Interviewer: The target is an AA1-like domain-containing protein from Hypocreales, with this sequence: MRAFTAITALFAAAVAAAPAPPKEDVWVSNFLVRKTSGVDGTAVQVVSFDIPSFHCEVSNPDFPSAATQCEGGSTYFFSLVPSTEEGVEFGLEITRYFKDGSVLFGSGAVPTVCRAGGNGATDYVCTQTTPVGIFIFPQ

The starting antibody Fv is: VH: QVQLVQSGAEVKKPGASVKVSCKASGYTFTYWAIHWVRQAPGQGLEWMGRIDPESGSAKYAPRLQDRVTMTRDTSTSTVYMELSSLRSEDTAVYYCARTYGSTRDYWGQGTTVTVSS VL: DVVMTQSPLSLPVTLGQPASISCKSSQSLEILEGMTFLNWFQQRPGQSPRRLIYEASSRLSGVPDRFSGSGSGTDFTLKISRVEAEDVGVYYCMQNLDLIFTFGQGTRLEIK

In silico complex, binder last:
Amino acid sequence: MRAFTAITALFAAAVAAAPAPPKEDVWVSNFLVRKTSGVDGTAVQVVSFDIPSFHCEVSNPDFPSAATQCEGGSTYFFSLVPSTEEGVEFGLEITRYFKDGSVLFGSGAVPTVCRAGGNGATDYVCTQTTPVGIFIFPQ
Amino acid sequence: QVQLVQSGAEVKKPGASVKVSCKASGYTFTYWAIHWVRQAPGQGLEWMGRIDPESGSAKYAPRLQDRVTMTRDTSTSTVYMELSSLRSEDTAVYYCARTYGSTRDYWGQGTTVTVSS
Amino acid sequence: DVVMTQSPLSLPVTLGQPASISCKSSQSLEILEGMTFLNWFQQRPGQSPRRLIYEASSRLSGVPDRFSGSGSGTDFTLKISRVEAEDVGVYYCMQNLDLIFTFGQGTRLEIK
């Protein structure tokens, strides 16, 4: 019987799959917000966090914050927003831009615990309590 | 073959609401956003918003945000656009579209909504 | 919102001649060097819109090579090298940078 049938299968591995829809699960780690919170509302002094391969940070943003580029040259942008999830103060909106003019966007809550920041009665540092994946979708 | 097929024409009175459907076929419905674009007679295109079918989350044009709602039904691969408190200025053709980056666009055939007293 | 301004709004052209349409945005559509979030659409009479150009200058598949886009930052141009009868319609620029899409007013191309 023909032995050459097994050899021809080695070249099928070069077939490019149809592009999967560009989706991404963005894992957020080391999320930190420094804020003042009192009767006048919340003012943010710093938000910082990591995603795979990039650090993301902005000082003294508005809240909700304008879109900010992660680490210089990154295609990722973020905004700090109020969470829609009950019992969670902060959320992140994540945007990723691509060279072909396509965009991924999504949002998710980032649970934190807050502790006194040491610079007055309304000064707090809030840090991430659980692993967070933010799923971003084609726009 | 990707298709977006919209519901039929509607005639409404001022103050009513309209709900236009857009049924997707030929692709994985939850993987791609659906946009809504309208065009008043003799006028240009106006983007109304988009919906992410997986999460059901939507983003709206600020000018329409208080009157427009977008929803979806993943079991029928259908998105819906509902516009409330209709005015004569809302008379338009309403399109749904899948448009993304370098990929081919797909547009619904359009749904004429006429608002008249 | 990003405001997109087209000129001219009406463009009569003789068959076989070139056409040029200008689009200006109220803010830069460029993110990082080389990423530009500007698109061109065509709408033929009685039809749904059709996207021709993405990323300011890249043609979508199936778009004839007589269509070309150029520009960067805030100033963009769509050119048709030789207008054909099937090119009659309205042309729109559109930005997708700020996640709120906005269209220009449209340019009506007609055969004179």
């Amino acid at each position: 019987m023909r032995a050459f049938t097994a050899i021809t299968a080695l070249f099928a591995a070069a077939v490019a799959a149809a592009p999967a829809p560009p989706k991404e699960d963005v894992w957020v780690s080391n999320f930190l917000v420094r804020k003042t919170s009192g009767v006048d509302g919340t003012a943010v002094q710093v938000v910082s966090f990591d995603i795979p391969s990039f650090h993301c940070e902005v000082s003294n943003p508005d809240f909700p914050s304008a879109a900010t580029q992660c680490e210089g040259g990154s295609t990722y942008f973020f905004s700090l927003v109020p969470s829609t999830e009950e019992g969670v103060e902060f959320g992140l909106e994540i945007t990723r831009y691509f060279k072909d003019g396509s965009v991924l966007f999504g949002s998710g809550a980032v649970p934190t615990v807050c502790r006194a920041g040491g610079n007055g009665a309304t000064d707090y540092v809030c840090t991430q309590t659980t692993p967070v994946g933010i799923f971003i979708f084609p726009q | 073959q990707v298709q977006l097929v919209q519901s039929g024409a509607e005639v409404k009175k001022p103050g009513a609401s309209v709900k236009v459907s857009c049924k997707a076929s030929g692709y994985t419905f939850t993987y791609w956003a659906i946009h809504w674009v309208r065009q008043a007679p003799g006028q240009g295109l106006e983007w109304m918003g988009r919906i992410d079918p997986e999460s059901g989350s939507a983003k709206y044009a600020p000018r329409l945000q208080d009157r427009v709602t977008m929803t979806r039904d993943t079991s029928t691969s259908t998105v819906y656009m509902e516009l409330s408190s209709l005015r004569s200025e809302d008379t338009a053709v309403y399109y749904c579209a899948r448009t993304y980056g370098s990929t081919r666009d797909y547009w619904g055939q359009g749904t004429t909504v006429t608002v008249s007293s | 919102d990003v405001v997109m301004t087209q000129s001219p709004l009406s463009l009569p052209v003789t068959l076989g001649q070139p056409a040029s349409i200008s689009c200006k945005s109220s803010q830069s559509l460029e993110i990082l060097e080389g990423m530009t979030f500007l698109n061109w659409f065509q709408q033929r009479p009685g039809q749904s819109p059709r996207r021709l150009i993405y990323e300011a200058s890249s043609r979508l598949s199936g778009v004839p090579d007589r269509f070309s886009g150029s520009g960067s930052g805030t100033d963009f141009t769509l050119k048709i090298s030789r207008v054909e009868a099937e090119d009659v319609g309205v042309y729109y620029c559109m930005q997708n940078l700020d996640l709120i899409f906005t269209f220009g007013q449209g340019t009506r191309l007609e055969i004179k």

Designer: Every structure and effect described here comes from computational prediction, not measurement.

Interviewer: Numbering each chain sequentially, take tryptophan in place of heavy-chain Tyr100. Is that worth synthesizing for tighter binding?

Designer: Probably not; predicted binding looks unchanged. This CDR-H3 tyrosine rests against the target's Pro22, Ser102, Pro138 and Gln139 and hydrogen-bonds to that serine. Tryptophan also reaches target Val103 and Leu104 but loses the hydrogen bond, which may be an even trade. The starting design remains our reference for comparison.

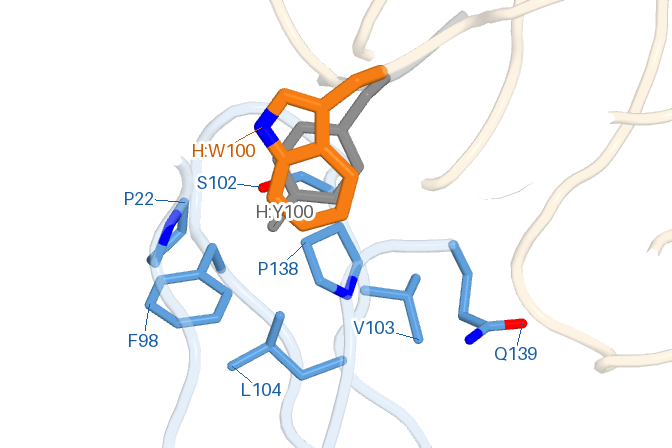
Tryptophan (orange) in place of heavy-chain Tyr100 (gray), with target residues in blue, including Ser102, Val103 and Leu104. These views use one predicted model apiece and draw its polar contacts as dashes; the text counts only contacts that most of the models share.

Interviewer: Tell me what serine in place of light-chain Met35, with asparagine in place of light-chain Phe37, does to affinity.

Designer: It lowers predicted affinity sharply. In the reference, these CDR-L1 residues together cover the target's Tyr97, Phe98, Lys99, Gly101 and Val103. With both smaller and polar, the antibody cannot be placed reliably on the target. Lost hydrophobic packing is a likely cause, though this design cannot apportion the blame.

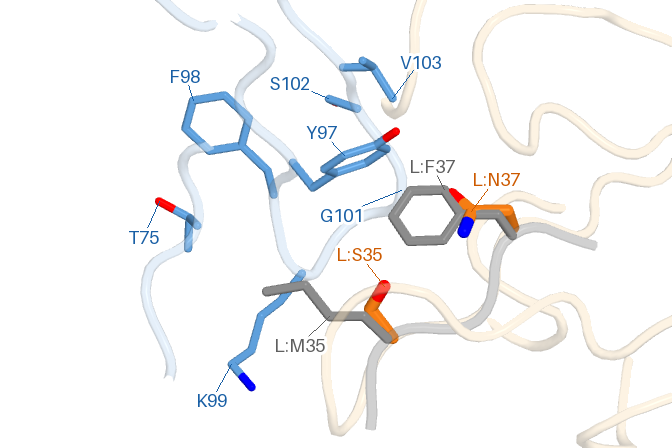
Serine and asparagine in place of light-chain Met35 and Phe37, with target Tyr97, Phe98 and Val103.

Interviewer: What is the expected affinity change for phenylalanine in place of light-chain Ile31?

Designer: A decrease. The isoleucine, also in CDR-L1, sits against target Phe77. The phenylalanine design has no dependable docked arrangement, so I can only suggest that a rigid ring fits this space less well than a compact, branched side chain.

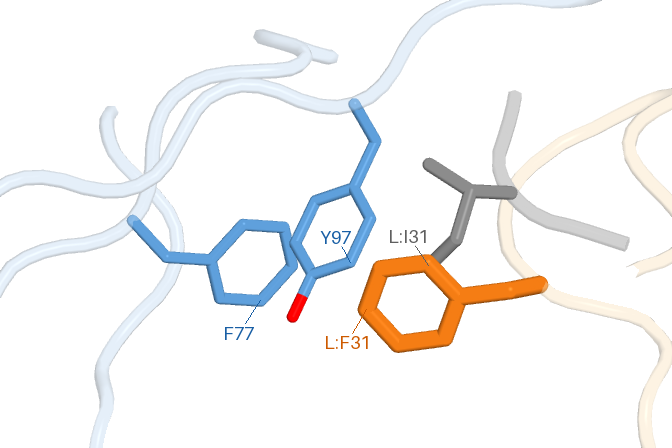
Phenylalanine in place of light-chain Ile31, with target Phe77 and Tyr97.

Interviewer: Is the design with isoleucine in place of heavy-chain Tyr31 predicted to be the better binder?

Designer: No, it is predicted to be comparable. The CDR-H1 tyrosine lies against target Pro21 and Lys23. Isoleucine only grazes target Pro138, while neighbouring heavy-chain Trp32 picks up target Ala20. The tyrosine's packing seems dispensable, and the reference stays.

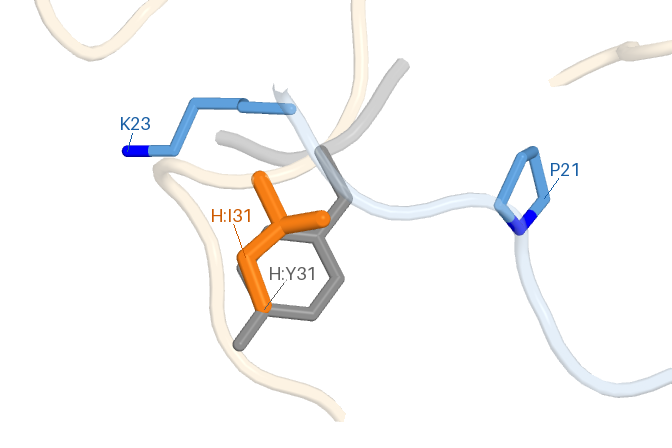
Isoleucine in place of heavy-chain Tyr31, with target Pro21 and Lys23.

Interviewer: What's the verdict on asparagine in place of light-chain Phe37 by itself?

Designer: Unfavourable, with much weaker predicted binding. The ring that covers target Tyr97, Gly101 and Val103 is gone, and again no trustworthy complex emerges. This substitution does great harm even with light-chain Met35 intact, probably because a small amide cannot cover that largely nonpolar patch.

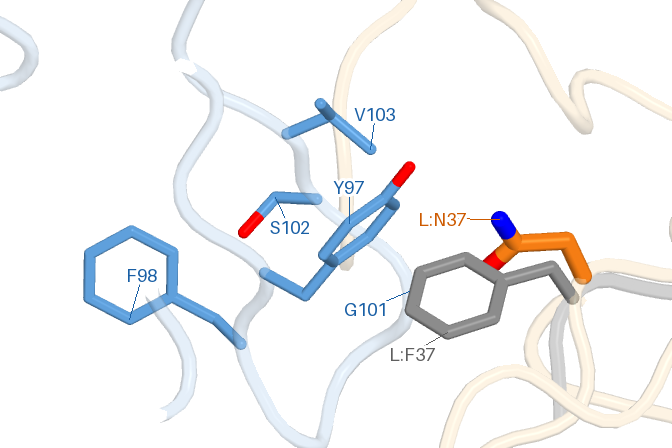
Asparagine in place of light-chain Phe37, with target Tyr97, Gly101 and Val103.

Interviewer: Is glutamine in place of heavy-chain Asp52 worth making if I want tighter binding?

Designer: Yes, likely worth it, since predicted binding improves. Both side chains contact target Phe137 from CDR-H2, and heavy-chain Lys59 now meets target Phe105. A longer, neutral amide may suit that aromatic surface better than a carboxylate, which is costly to shield from water. This design becomes the reference.

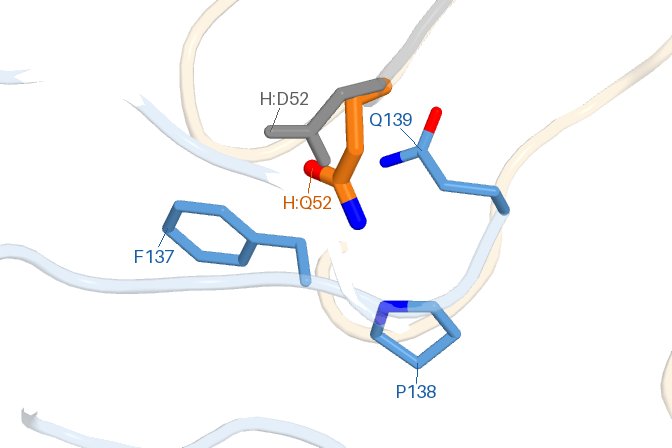
Glutamine in place of heavy-chain Asp52, with target Phe137, Pro138 and Gln139.

Interviewer: Tell me what aspartate in place of heavy-chain Tyr31 does to affinity.

Designer: It raises predicted affinity. In the current reference the tyrosine leans on target Pro22. Aspartate merely brushes target Ala20, Pro21 and Pro138, while heavy-chain Tyr100 gains contact with target Pro21. These contacts do not clearly explain the gain, though a negative charge may suit the loop carrying target Lys23. The aspartate joins the glutamine in the reference.

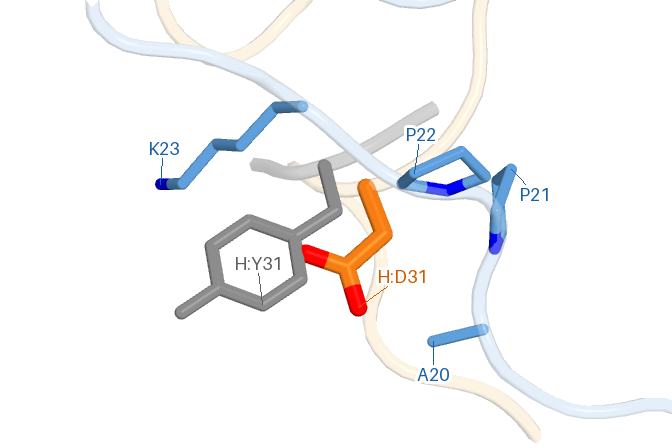
Aspartate in place of heavy-chain Tyr31, with target Ala20, Pro21, Pro22 and Lys23.

Interviewer: What affinity change is expected from aspartate in place of light-chain Leu99?

Designer: A large predicted decrease. The CDR-L3 leucine rests on target Phe105. Aspartate gives that up and brings its negative charge close to target Glu93, so lost packing and repulsion probably both contribute. Contacts shift elsewhere too, with target Lys23 switching its salt bridge from heavy-chain Glu54 to heavy-chain Asp31.

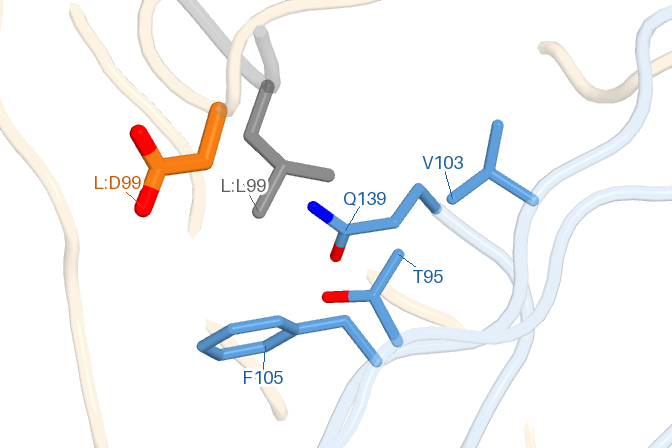
Aspartate in place of light-chain Leu99, with target Thr95, Val103 and Phe105.

Interviewer: With lysine in place of heavy-chain Glu54 and tryptophan in place of light-chain Leu97, is the design predicted to bind better?

Designer: No, it is predicted to be far worse. In CDR-H2, lysine keeps the contact with target Phe137 but loses glutamate's salt bridge to target Lys23. In CDR-L3, leucine lies against target Tyr97 and hydrogen-bonds to it through its own backbone, whereas tryptophan hardly reaches it. Either the charge reversal or the bulky ring could be responsible, or both.

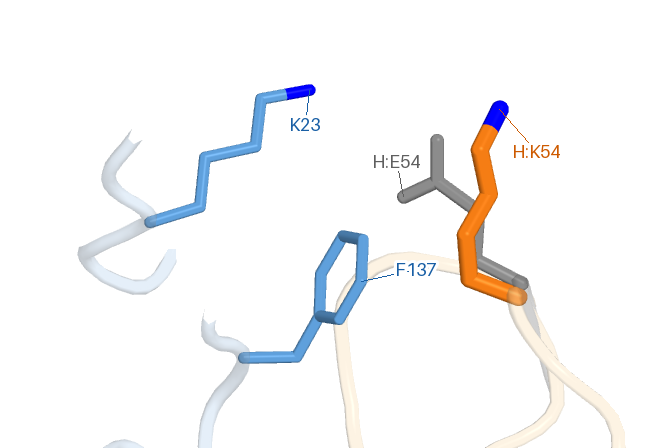
Lysine in place of heavy-chain Glu54, with target Lys23 and Phe137.

Interviewer: What's the verdict on tyrosine in place of heavy-chain Asp31, with isoleucine in place of light-chain Leu99?

Designer: Unfavourable, with weaker modelled binding. Tyrosine settles against target Ala20 and Pro21, which aspartate only skims, and isoleucine keeps leucine's contact with target Phe105. The contacts offer no clear cause. Undoing the earlier aspartate gain could account for it, but the isoleucine's share is unknown.

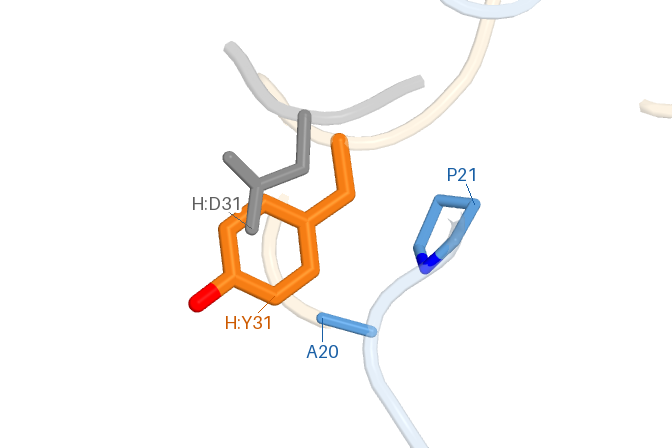
Tyrosine in place of heavy-chain Asp31, with target Ala20 and Pro21.

Interviewer: Would tyrosine in place of light-chain Phe101 be worth synthesizing for tighter binding?

Designer: Probably not; computed binding is about the same. Either ring at this CDR-L3 position makes only glancing contact with target Gln139, and the added hydroxyl appears to find no partner on the target. The reference keeps phenylalanine.

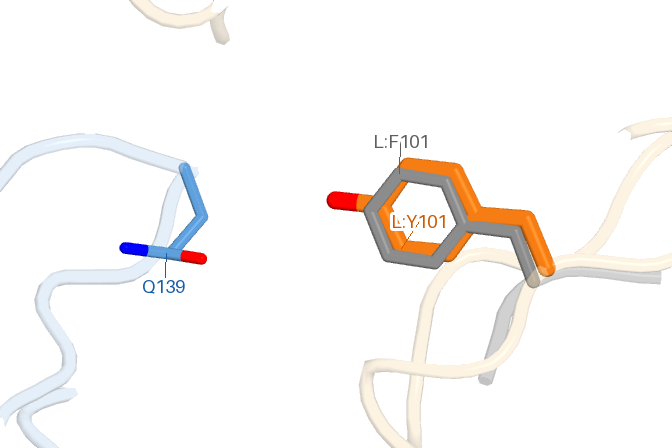
Tyrosine in place of light-chain Phe101, with target Gln139.

Interviewer: Tell me what tryptophan in place of heavy-chain Asp31 and aspartate in place of heavy-chain Arg50 do to affinity.

Designer: They lower it greatly in the prediction. Tryptophan gains packing against target Pro22. The CDR-H2 arginine, however, lies along target Gln139 and hydrogen-bonds to it, and the short aspartate scarcely reaches that residue. Salt bridges from heavy-chain Glu54 and Lys59 to target Lys23 and Glu93 also disappear. I suspect the loss of arginine matters, but neither substitution is isolated.

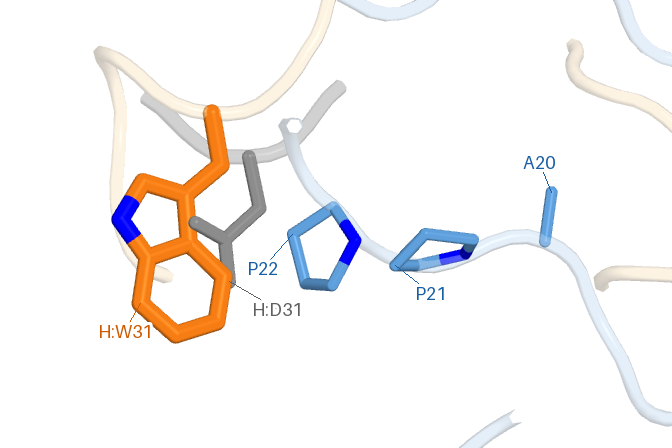
Tryptophan in place of heavy-chain Asp31, with target Ala20, Pro21 and Pro22.

Interviewer: What is the expected affinity change with tyrosine in place of heavy-chain Trp32 and glutamine in place of heavy-chain Glu54?

Designer: An increase. The CDR-H1 tryptophan touches target Pro21, while tyrosine has no persistent contact. Glutamine stays on target Phe137 but gives up the salt bridge to target Lys23. Elsewhere, heavy-chain Asp31 meets target Pro22, heavy-chain Gln52 meets target Pro138, and heavy-chain Ser102 adds a backbone-to-backbone hydrogen bond with target Asp100. The pair may let the surrounding loops seat better, though neither can take the credit alone. Both enter the reference.

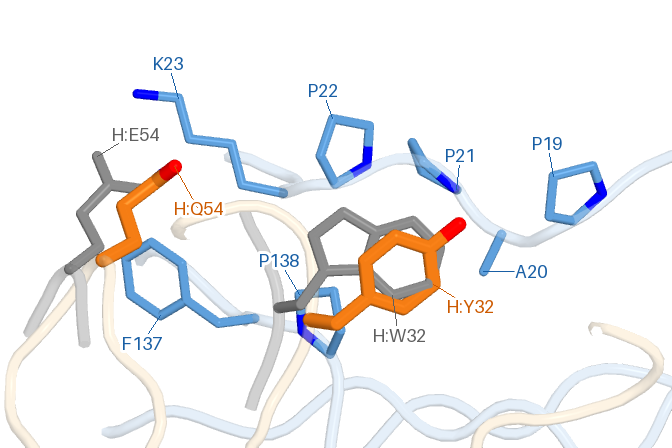
Tyrosine and glutamine in place of heavy-chain Trp32 and Glu54, with target Pro21, Lys23 and Phe137.

Interviewer: Is a design with tyrosine in place of heavy-chain Asp31 and aspartate in place of heavy-chain Gln52 predicted to be the better binder here?

Designer: No, it is predicted to be much worse. Tyrosine contacts target Ala20 and Pro21 instead of Pro22. The new aspartate keeps target Phe137 but loses glutamine's packing against target Pro138 and the hydrogen bond to its backbone. Heavy-chain Tyr100 also loses its hydrogen bond to the backbone of target Val103. New polar contacts with target Lys23 and Glu93 apparently fail to compensate. This fits the earlier gains from the opposite substitutions, each made singly.

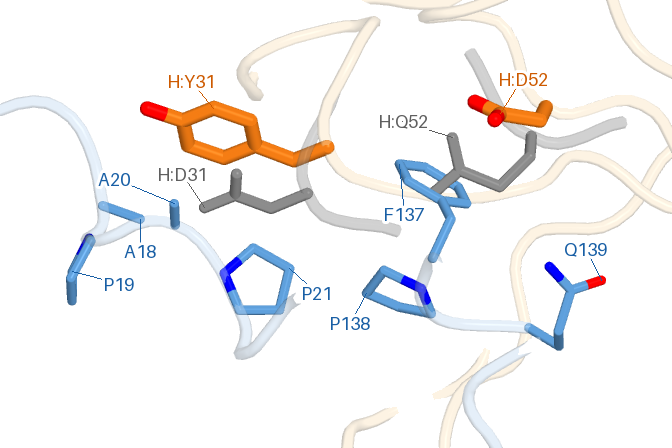
Tyrosine and aspartate in place of heavy-chain Asp31 and Gln52, with target Ala20, Pro21, Phe137 and Pro138.

Interviewer: What's the verdict on histidine in place of heavy-chain Ala33?

Designer: Unfavourable; predicted binding weakens. The CDR-H1 alanine touches only target Gln139. Histidine also reaches target Phe105, Phe137 and Pro138, and hydrogen-bonds to the proline's backbone. But heavy-chain Gln52 loses its own hold on that proline, and heavy-chain Asp31 shifts from target Pro22 to Lys23. The larger residue seems to gain its contacts at its neighbours' expense.

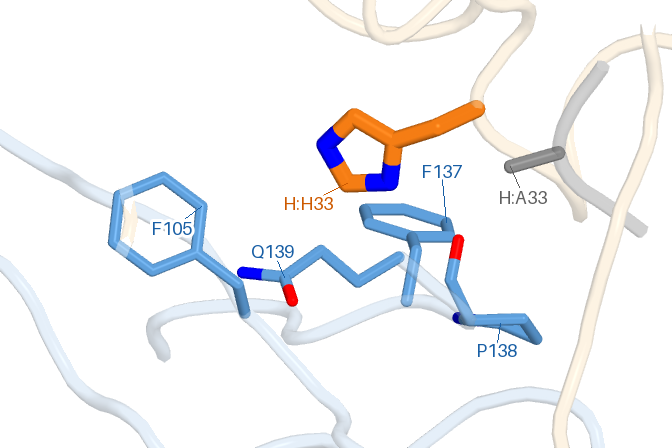
Histidine in place of heavy-chain Ala33, with target Phe105, Phe137, Pro138 and Gln139.

Interviewer: If my goal is tighter binding, is tyrosine in place of light-chain Ile31 worth synthesizing?

Designer: No, it is expected to bind far worse. Both residues contact target Phe77 and Tyr97, but the surroundings change. Light-chain Leu32 moves from target Gly73 to Gln69, Thr75 and Phe77, light-chain Met35 leaves target Thr75, and heavy-chain Ser102 loses its backbone-to-backbone bond with target Asp100. Together with the phenylalanine result, this suggests that an aromatic ring is too bulky here.

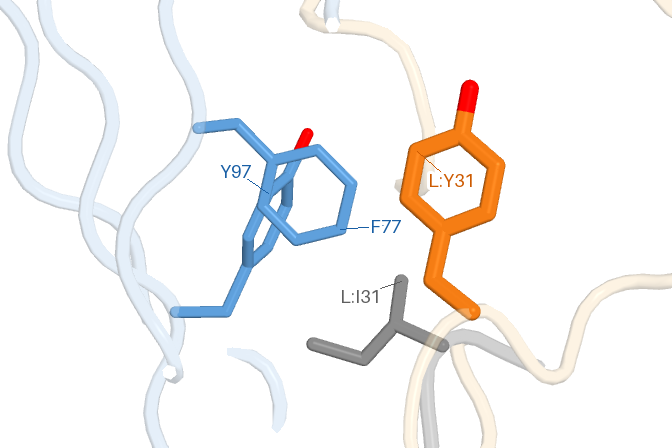
Tyrosine in place of light-chain Ile31, with target Phe77 and Tyr97.

Interviewer: Tell me what asparagine in place of heavy-chain His35 does to affinity.

Designer: It leaves predicted affinity essentially unchanged. The CDR-H1 histidine hydrogen-bonds to the backbone of target Gln139. Asparagine makes no lasting target contact, and heavy-chain Gln52 loses its packing against target Pro138. The histidine's bond therefore seems to contribute little, but with nothing gained, the reference stands.

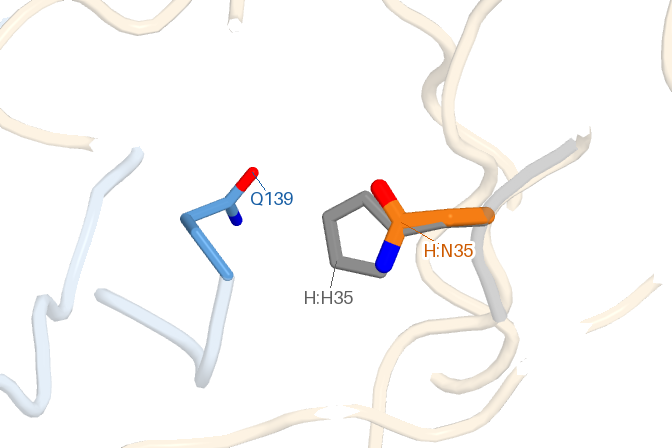
Asparagine in place of heavy-chain His35, with target Gln139.

Interviewer: Which design comes out best overall?

Designer: The one with aspartate in place of Tyr31, tyrosine in place of Trp32, glutamine in place of Asp52 and glutamine in place of Glu54, all heavy-chain substitutions. It is predicted to bind far better than the start, with a confidently modelled interface. Its sequence is: VH: QVQLVQSGAEVKKPGASVKVSCKASGYTFTDYAIHWVRQAPGQGLEWMGRIQPQSGSAKYAPRLQDRVTMTRDTSTSTVYMELSSLRSEDTAVYYCARTYGSTRDYWGQGTTVTVSS VL: DVVMTQSPLSLPVTLGQPASISCKSSQSLEILEGMTFLNWFQQRPGQSPRRLIYEASSRLSGVPDRFSGSGSGTDFTLKISRVEAEDVGVYYCMQNLDLIFTFGQGTRLEIK

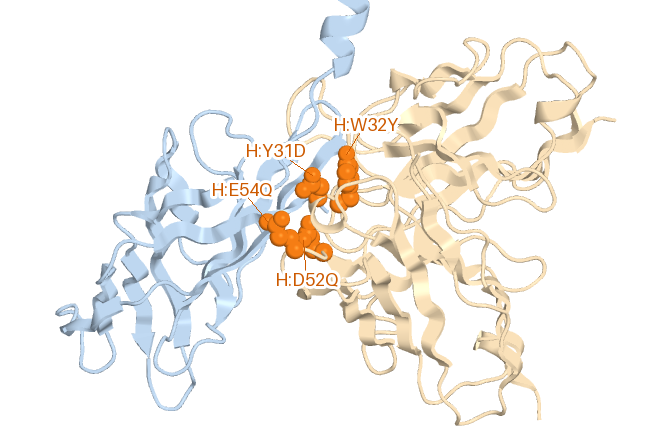
The whole final complex, with the target pale blue, the binder pale orange and the side chains that differ from the start as orange spheres.

Interviewer: So what does this target want from a binder?

Designer: On the light-chain side, the predictions favour hydrophobic residues that fit the target's exposed aromatics. That means an aromatic Phe37 against target Tyr97 and Val103, a compact Ile31 against target Phe77, and a nonpolar Leu99 on target Phe105. Light-chain Met35 and Leu97 also meet target Tyr97 and look worth keeping, though the evidence comes only from paired substitutions.

On the heavy-chain side, they favour aspartate at 31, a small residue at 33, and neutral glutamine at 52 beside target Phe137 and Pro138, with Tyr32 and Gln54 supported as a pair. Heavy-chain position 100 accepts tyrosine or tryptophan. I would also preserve the hydrogen bonds from heavy-chain Arg50 and Ser102 to target Gln139 and Asp100, although neither residue is changed alone.

The predictions argue against aromatic rings at light-chain 31, a small polar residue at light-chain 37, negative charge at light-chain 99 near target Glu93, and bulk at heavy-chain 33. They also suggest judging any added contact or salt bridge by what happens to the residues around it.